The target is Discriminator of mRNA degradation.

Target sequence: MTKMWWCHGVYNVYEYGRFKMSSTYARRVNAKTQVDAACEIVEWYAEFNAIEYMYEIVTINVVQIDTSLIQ

Starting binder sequence: MTEEEREQQQAIENVVSARRQTAASLGVPAEDAEAIIDEFLEELAGEDFDPETYGEQLQNFAARNLMKFIRRYFARKAAQ

This is the structural model for those sequences.
């Protein structure tokens, strides 16, 4: 039941609590549902947060990858 | 309000604002997203984070708990 998803969107970076920059991400995620894929994105970036540097996911666009085309 | 409290309040507002946008990008109507945020804030009120690493702890807490409520919302919709 696990599917492959292409997740992309915008994130913000804060340095010592002050906004530093916005950037984009794109990442493949294996998950059962679209929402599970979104949760994985948020949790993954949360692992890198620290006092000096914090990542904040803003948008998540989730598109299912049709693996029949990859074979 | 102390500088510490101001910084914590700003961090909460940032998390809420970002997660509101996340919910919207996933197709959650605005009123439903606000209900999800209210549940998150009730859960957050019970936490006692270390002030030294408050922002990191908040982001990790939000990743685990705010997404939990978003996931529950979609599970309810899927059960219709």
């Amino acid at each position: 039941m696990t599917k492959m998803w292409w997740c992309h969107g915008v994130y913000n970076v804060y340095e010592y609590g002050r906004f530093k920059m916005s950037s984009t991400y794109a990442r493949r995620v294996n998950a059962k549902t679209q929402v599970d894929a979104a949760c994985e994105i948020v949790e993954w970036y949360a692992e890198f947060n620290a006092i000096e540097y914090m990542y904040e996911i803003v948008t998540i666009n989730v598109v299912q990858i049709d693996t029949s085309l990859i074979q | 309000m102390t500088e510490e409290e101001r910084e914590q309040q700003q961090a909460i507002e940032n998390v809420v604002s970002a997660r509101r946008q996340t919910a919207a990008s996933l197709g959650v109507p605005a009123e439903d997203a606000e209900a999800i945020i209210d549940e998150f804030l009730e859960e957050l009120a019970g936490e006692d984070f270390d002030p030294e690493t408050y922002g990191e702890q908040l982001q990790n807490f939000a990743a685990r708990n705010l997404m939990k409520f978003i996931r529950r919302y979609f599970a309810r919709k899927a059960a219709q």

All structures and outcomes here are computed predictions, and none has been confirmed by experiment.

## Design 1

What does A18->L do in the first helix of the starting binder, the initial template?

Result: The modelled interaction gets weaker. A18 rests against target E56, whereas the leucine version cannot be placed reliably on the target. The site may have room only for a small side chain.

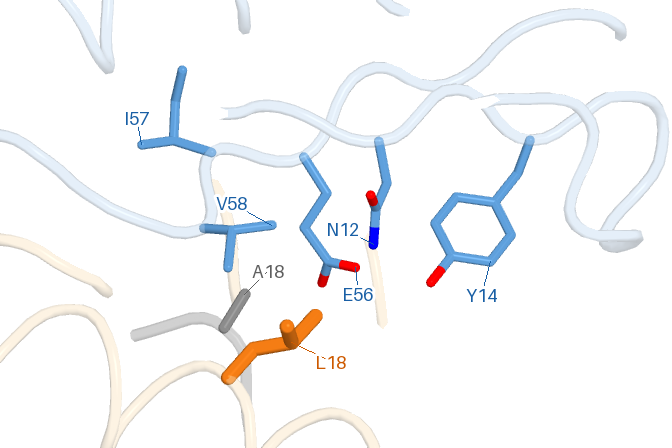
A18->L near target N12, Y14, E56, I57 and V58, with the old side chain gray, the new one orange and target residues blue. Each close-up shows one of several predicted models, with close polar atoms joined by dashes; the description keeps to bonds found in a majority of the models.

## Design 2

How does the binder fare with R19->D/A63->I?

Result: The calculation strongly disfavors the pair. Binder R19, in helix 1, grazes target V42 and I57, while A63, in helix 3, grazes target V42, E43 and A46. After the swaps, no dependable complex emerges. Either the reversed charge or the added bulk could be responsible.

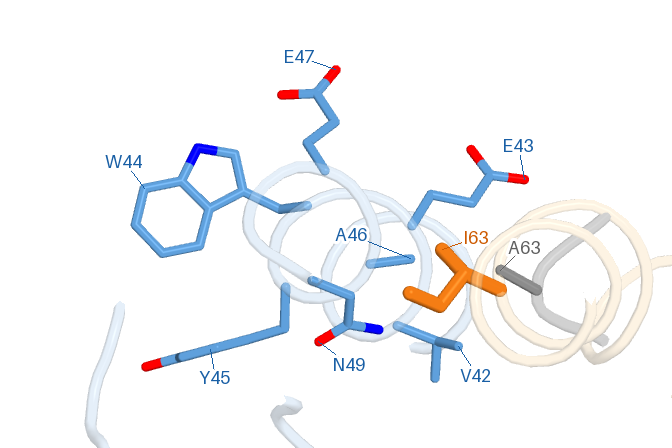
A63->I, overlaid on the template's pose, near target V42, E43 and A46.

## Design 3

What happens with N14->F in helix 1?

Result: The modelled interaction gets much weaker. Binder N14 only brushes target Y14 and E56, and with phenylalanine the binder's placement becomes uncertain. A large nonpolar ring may suit this partly charged spot poorly.

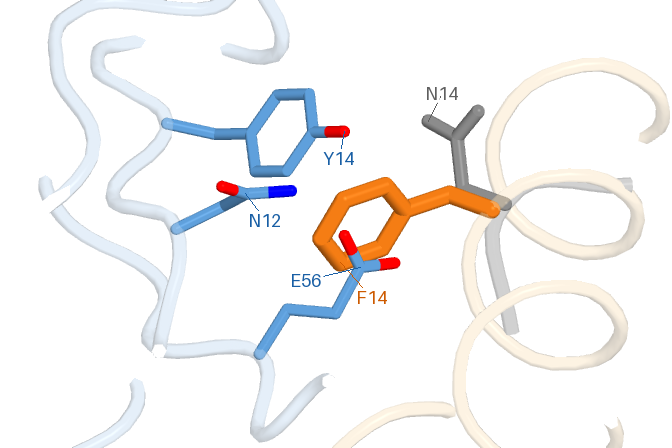
N14->F, overlaid on the template's pose, near target N12, Y14 and E56.

## Design 4

What is the effect of T22->M in helix 1?

Result: The calculation disfavors it. Binder T22 lies against target I60 and hydrogen bonds to the backbone of target V58 through both its own backbone and its side chain. Methionine gives no reliable pose, plausibly because it lacks the hydroxyl and is too long for such a close approach to the strand.

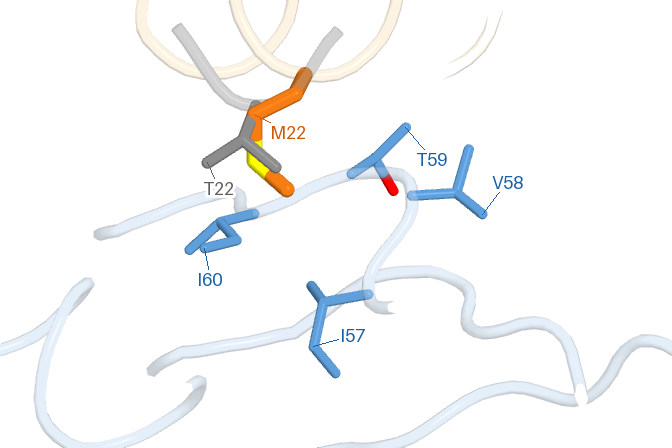
T22->M beside target I57, V58, T59 and I60.

## Design 5

What comes of adding aromatic rings with Q21->Y/Q59->F?

Result: The modelled interaction weakens. Binder Q21, in helix 1, leans on target V58, and Q59, in helix 3, skims target N49, Y55 and E56. The new complex is too uncertain to interpret, and neither swap can be blamed alone.

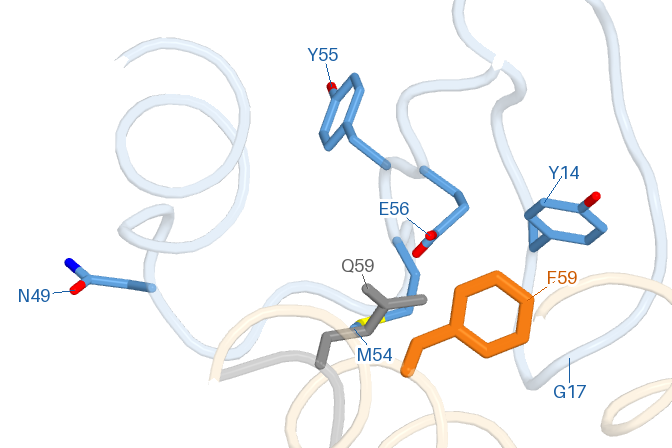
Q59->F near target N49, M54, Y55 and E56.

## Design 6

How does R19->L do by itself?

Result: It is heavily disfavored by the calculation, and the binder finds no settled position. The faint contacts of R19 with target V42 and I57 do not explain so large an effect, though losing a charged side chain may matter.

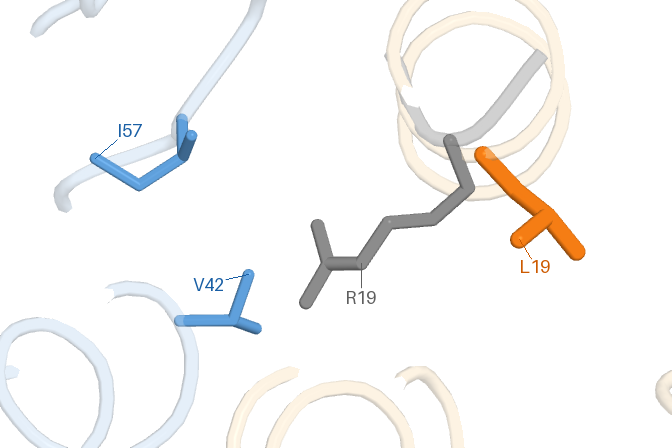
R19->L, overlaid on the template's pose, near target V42 and I57.

## Design 7

What does R19->K/M67->V change?

Result: The modelled interaction gets stronger, and this design becomes the template. Binder K19 keeps the positive charge but has no consistent target contact. In helix 3, M67 lies against A38, C39 and V42 of the target helix, while the shorter V67 meets C39, V42 and E43.

Elsewhere, binder E56 gains contact with target I51, binder Q59 settles against target E56, and binder N60 hydrogen bonds to target N49. Binder L26 loses target A38. Helix 3 may be seating differently, but neither swap is tested alone.

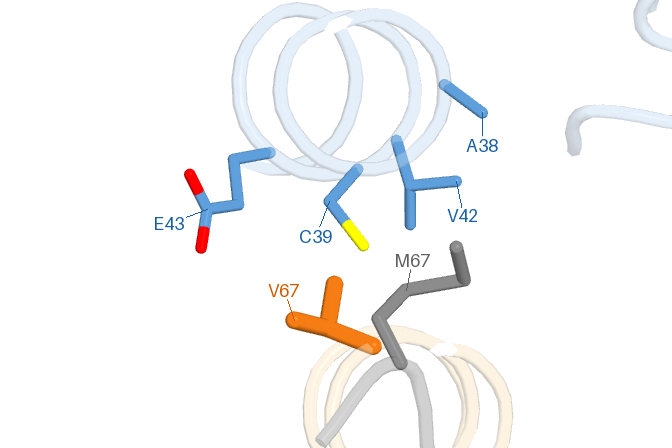
M67->V against target A38, C39, V42 and E43.

## Design 8

What follows from L26->Y in helix 1?

Result: The modelled interaction becomes far weaker. Binder L26 makes a hydrophobic contact with target I60, and tyrosine leaves the complex ill defined. Its rigid, hydroxyl-tipped ring may not fit there.

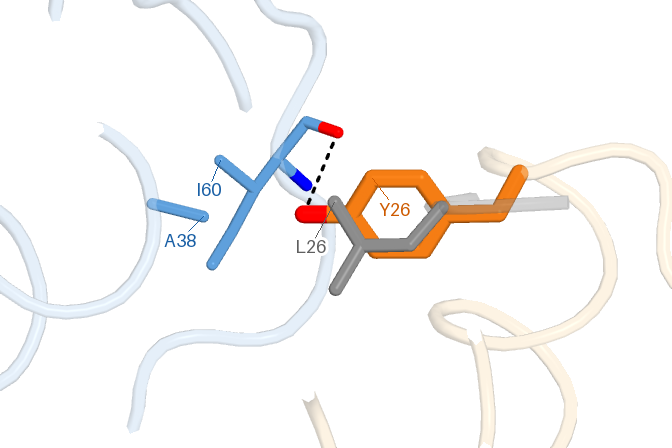
L26->Y near target A38 and I60.

## Design 9

How does the neighboring swap S25->Q turn out?

Result: The calculation strongly disfavors it. Binder S25 touches target T59 and hydrogen bonds to the backbone of target I60. Glutamine yields no trustworthy pose. Although polar, it is probably too long to make the same bond.

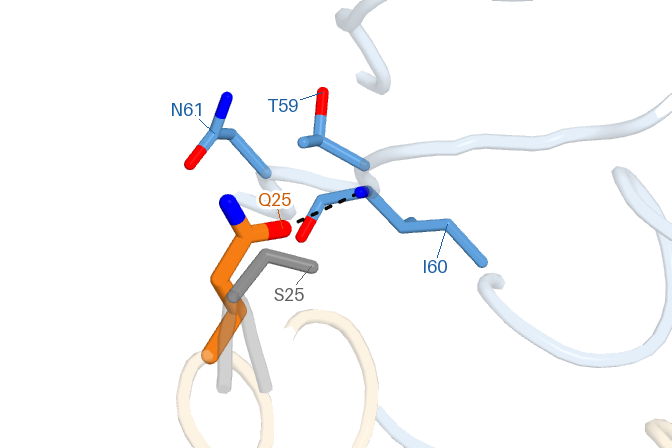
S25->Q beside target T59, I60 and N61.

## Design 10

What does T53->S do in the loop before helix 3?

Result: The calculation favors it, and it joins the template. Binder T53 has no stable target contact at this stage, whereas S53 rests on I51 in a target loop. Binder E56 gives up its own contact with that residue. Dropping a methyl group may let the loops fit together more closely.

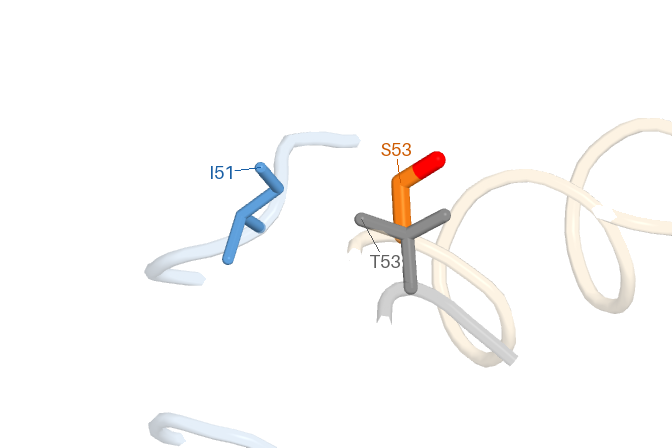
T53->S next to target I51.

## Design 11

What happens when the binder takes E56->L in helix 3?

Result: The modelled interaction gets much stronger, and the swap is carried forward. Glutamate contacts target N49 and A50. Leucine keeps these and adds target I51 and M54. This largely nonpolar patch likely suits a hydrophobic side chain better than a carboxylate, which is costly to shield from water.

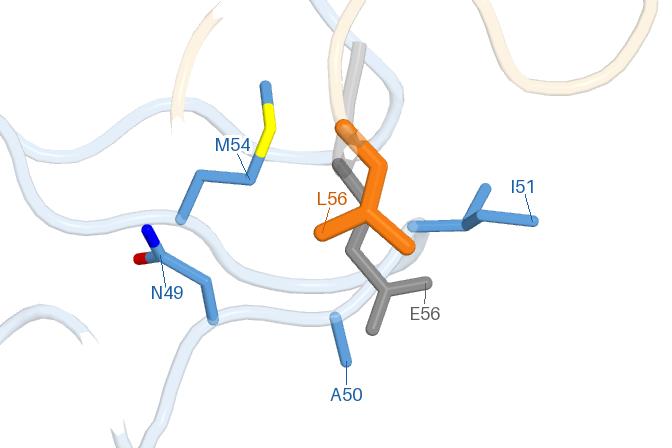
Binder E56->L among target N49, A50, I51 and M54.

## Design 12

What is the effect of L66->V in helix 3?

Result: The modelled interaction gets weaker, so the template keeps L66. Both side chains touch target V42, so the contacts do not explain the difference. Valine may simply fill the space less fully.

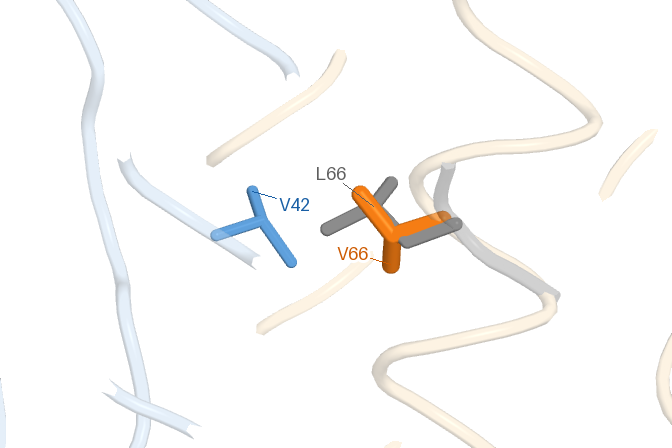
L66->V against target V42.

## Design 13

How does V15->I/R71->M compare with the template?

Result: It is strongly disfavored by the calculation. Binder position 15, in helix 1, grazes target E56 either way. In helix 3, M71 retains the contact of R71 with target C39 but loses its salt bridge to target D36. Binder S53 also parts from target I51, and binder Q59 loses its packing and hydrogen bond with target E56. The missing salt bridge is a plausible cause, though the paired swaps leave this open.

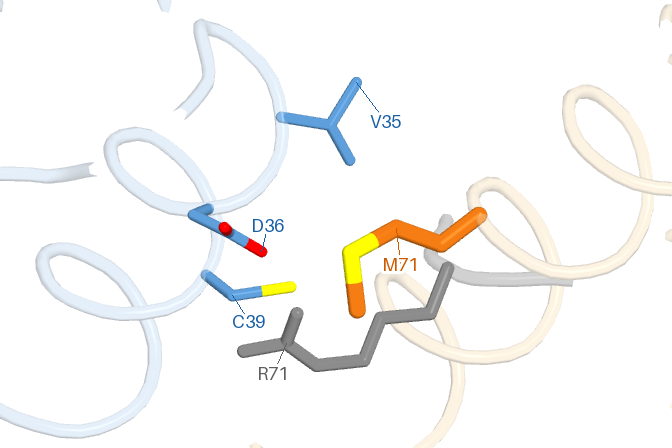
R71->M near target V35, D36 and C39.

## Design 14

What does Q21->L do in helix 1?

Result: The modelled interaction is about unchanged, and the template stays as it is. Leucine lies on target V58 just as glutamine does, suggesting that this contact does not need the amide.

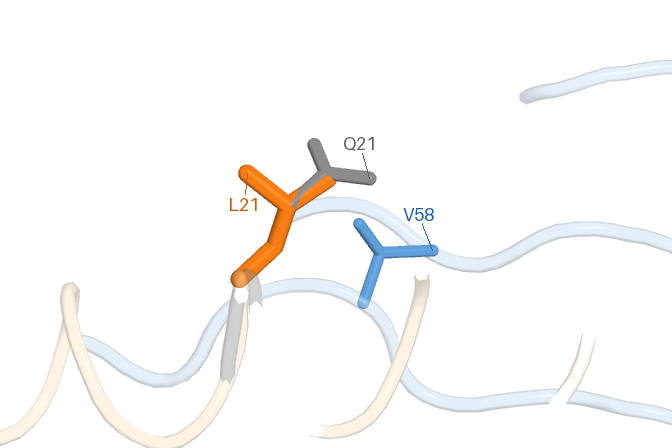
Q21->L against target V58.

## Design 15

How does the binder respond to S25->L?

Result: The modelled interaction weakens sharply, and no clear docking position remains. Serine fits against target T59 and bonds to the backbone of target I60, a bond that leucine's side chain cannot make. Together with the glutamine result, this suggests a need for a small hydrogen-bonding residue.

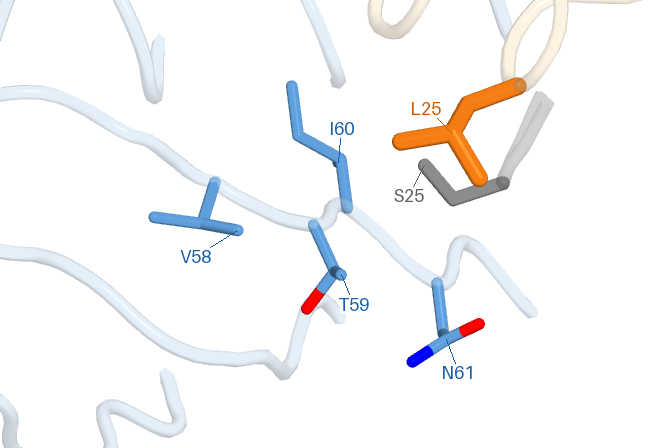
S25->L beside target V58, T59, I60 and N61.

## Design 16

What about Q21->M?

Result: The calculation shows no real preference, so Q21 remains. Methionine preserves the contact with target V58, which appears to accept several medium-sized side chains.

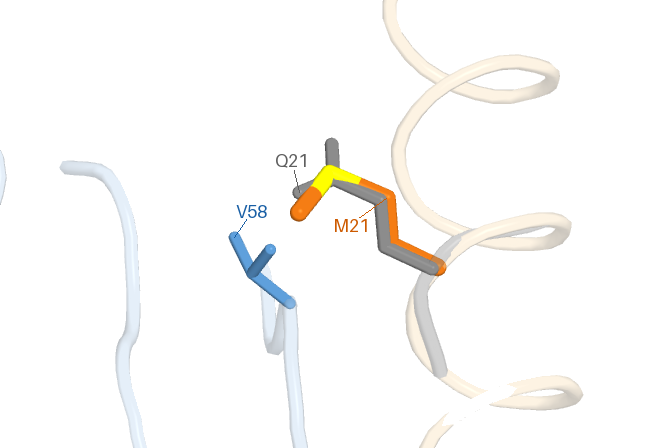
Q21->M against target V58.

## Design 17

What comes of A63->L in helix 3?

Result: The modelled interaction gets much weaker. Binder A63 only brushes target V42 and A46, while leucine presses on both and on target I57. Binder Q59 gains a hydrogen bond to the backbone of target Y55 but loses its bond to target E56 and its contact with target M54. Binder S53 loses target I51. The added bulk may wedge helix 3 away from its other partners.

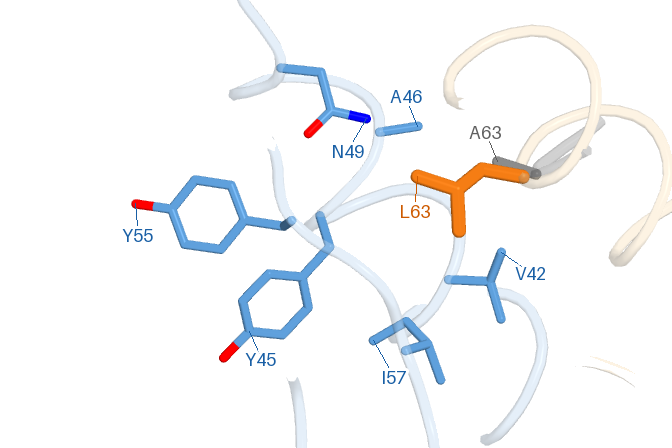
A63->L among target V42, A46, Y55 and I57.

## The final template

Design 11 is the best overall. It carries R19->K/T53->S/E56->L/M67->V, its interface is confidently predicted, and its modelled interaction is much stronger than the starting binder's.

Final binder sequence: MTEEEREQQQAIENVVSAKRQTAASLGVPAEDAEAIIDEFLEELAGEDFDPESYGLQLQNFAARNLVKFIRRYFARKAAQ

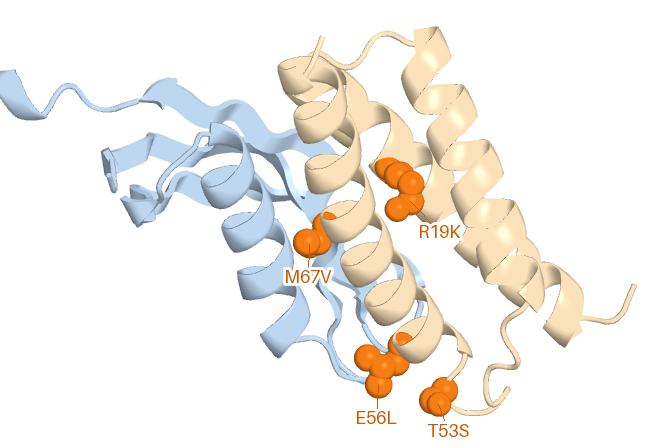
The final complex, with the target pale blue, the binder pale orange and side chains that differ from the start as orange spheres.

## What does this target want from a binder?

Along the target strand from E56 to I60, the predictions favor small residues on binder helix 1: A18 for close packing, and T22 and S25 for hydrogen bonds to the target backbone. Binder L26 covers target I60, while binder position 21 does about equally well with glutamine, leucine or methionine.

At the target patch of N49, A50, I51 and M54, they favor serine at binder position 53 and especially hydrophobic leucine at 56. Nearby, binder Q59 and N60 hydrogen bond to target E56 and N49, respectively. Against the target helix, the favored design sets nonpolar L66, V67, I70 and F74 along target V35, C39 and V42, with binder R71 pairing with target D36.

The predictions disfavor the larger side chains tried at binder positions 14, 18, 22, 25, 26 and 63, as well as shortening L66 to valine. They also lean toward keeping positive charges at binder positions 19 and 71, although the evidence for 71 comes only from a paired swap.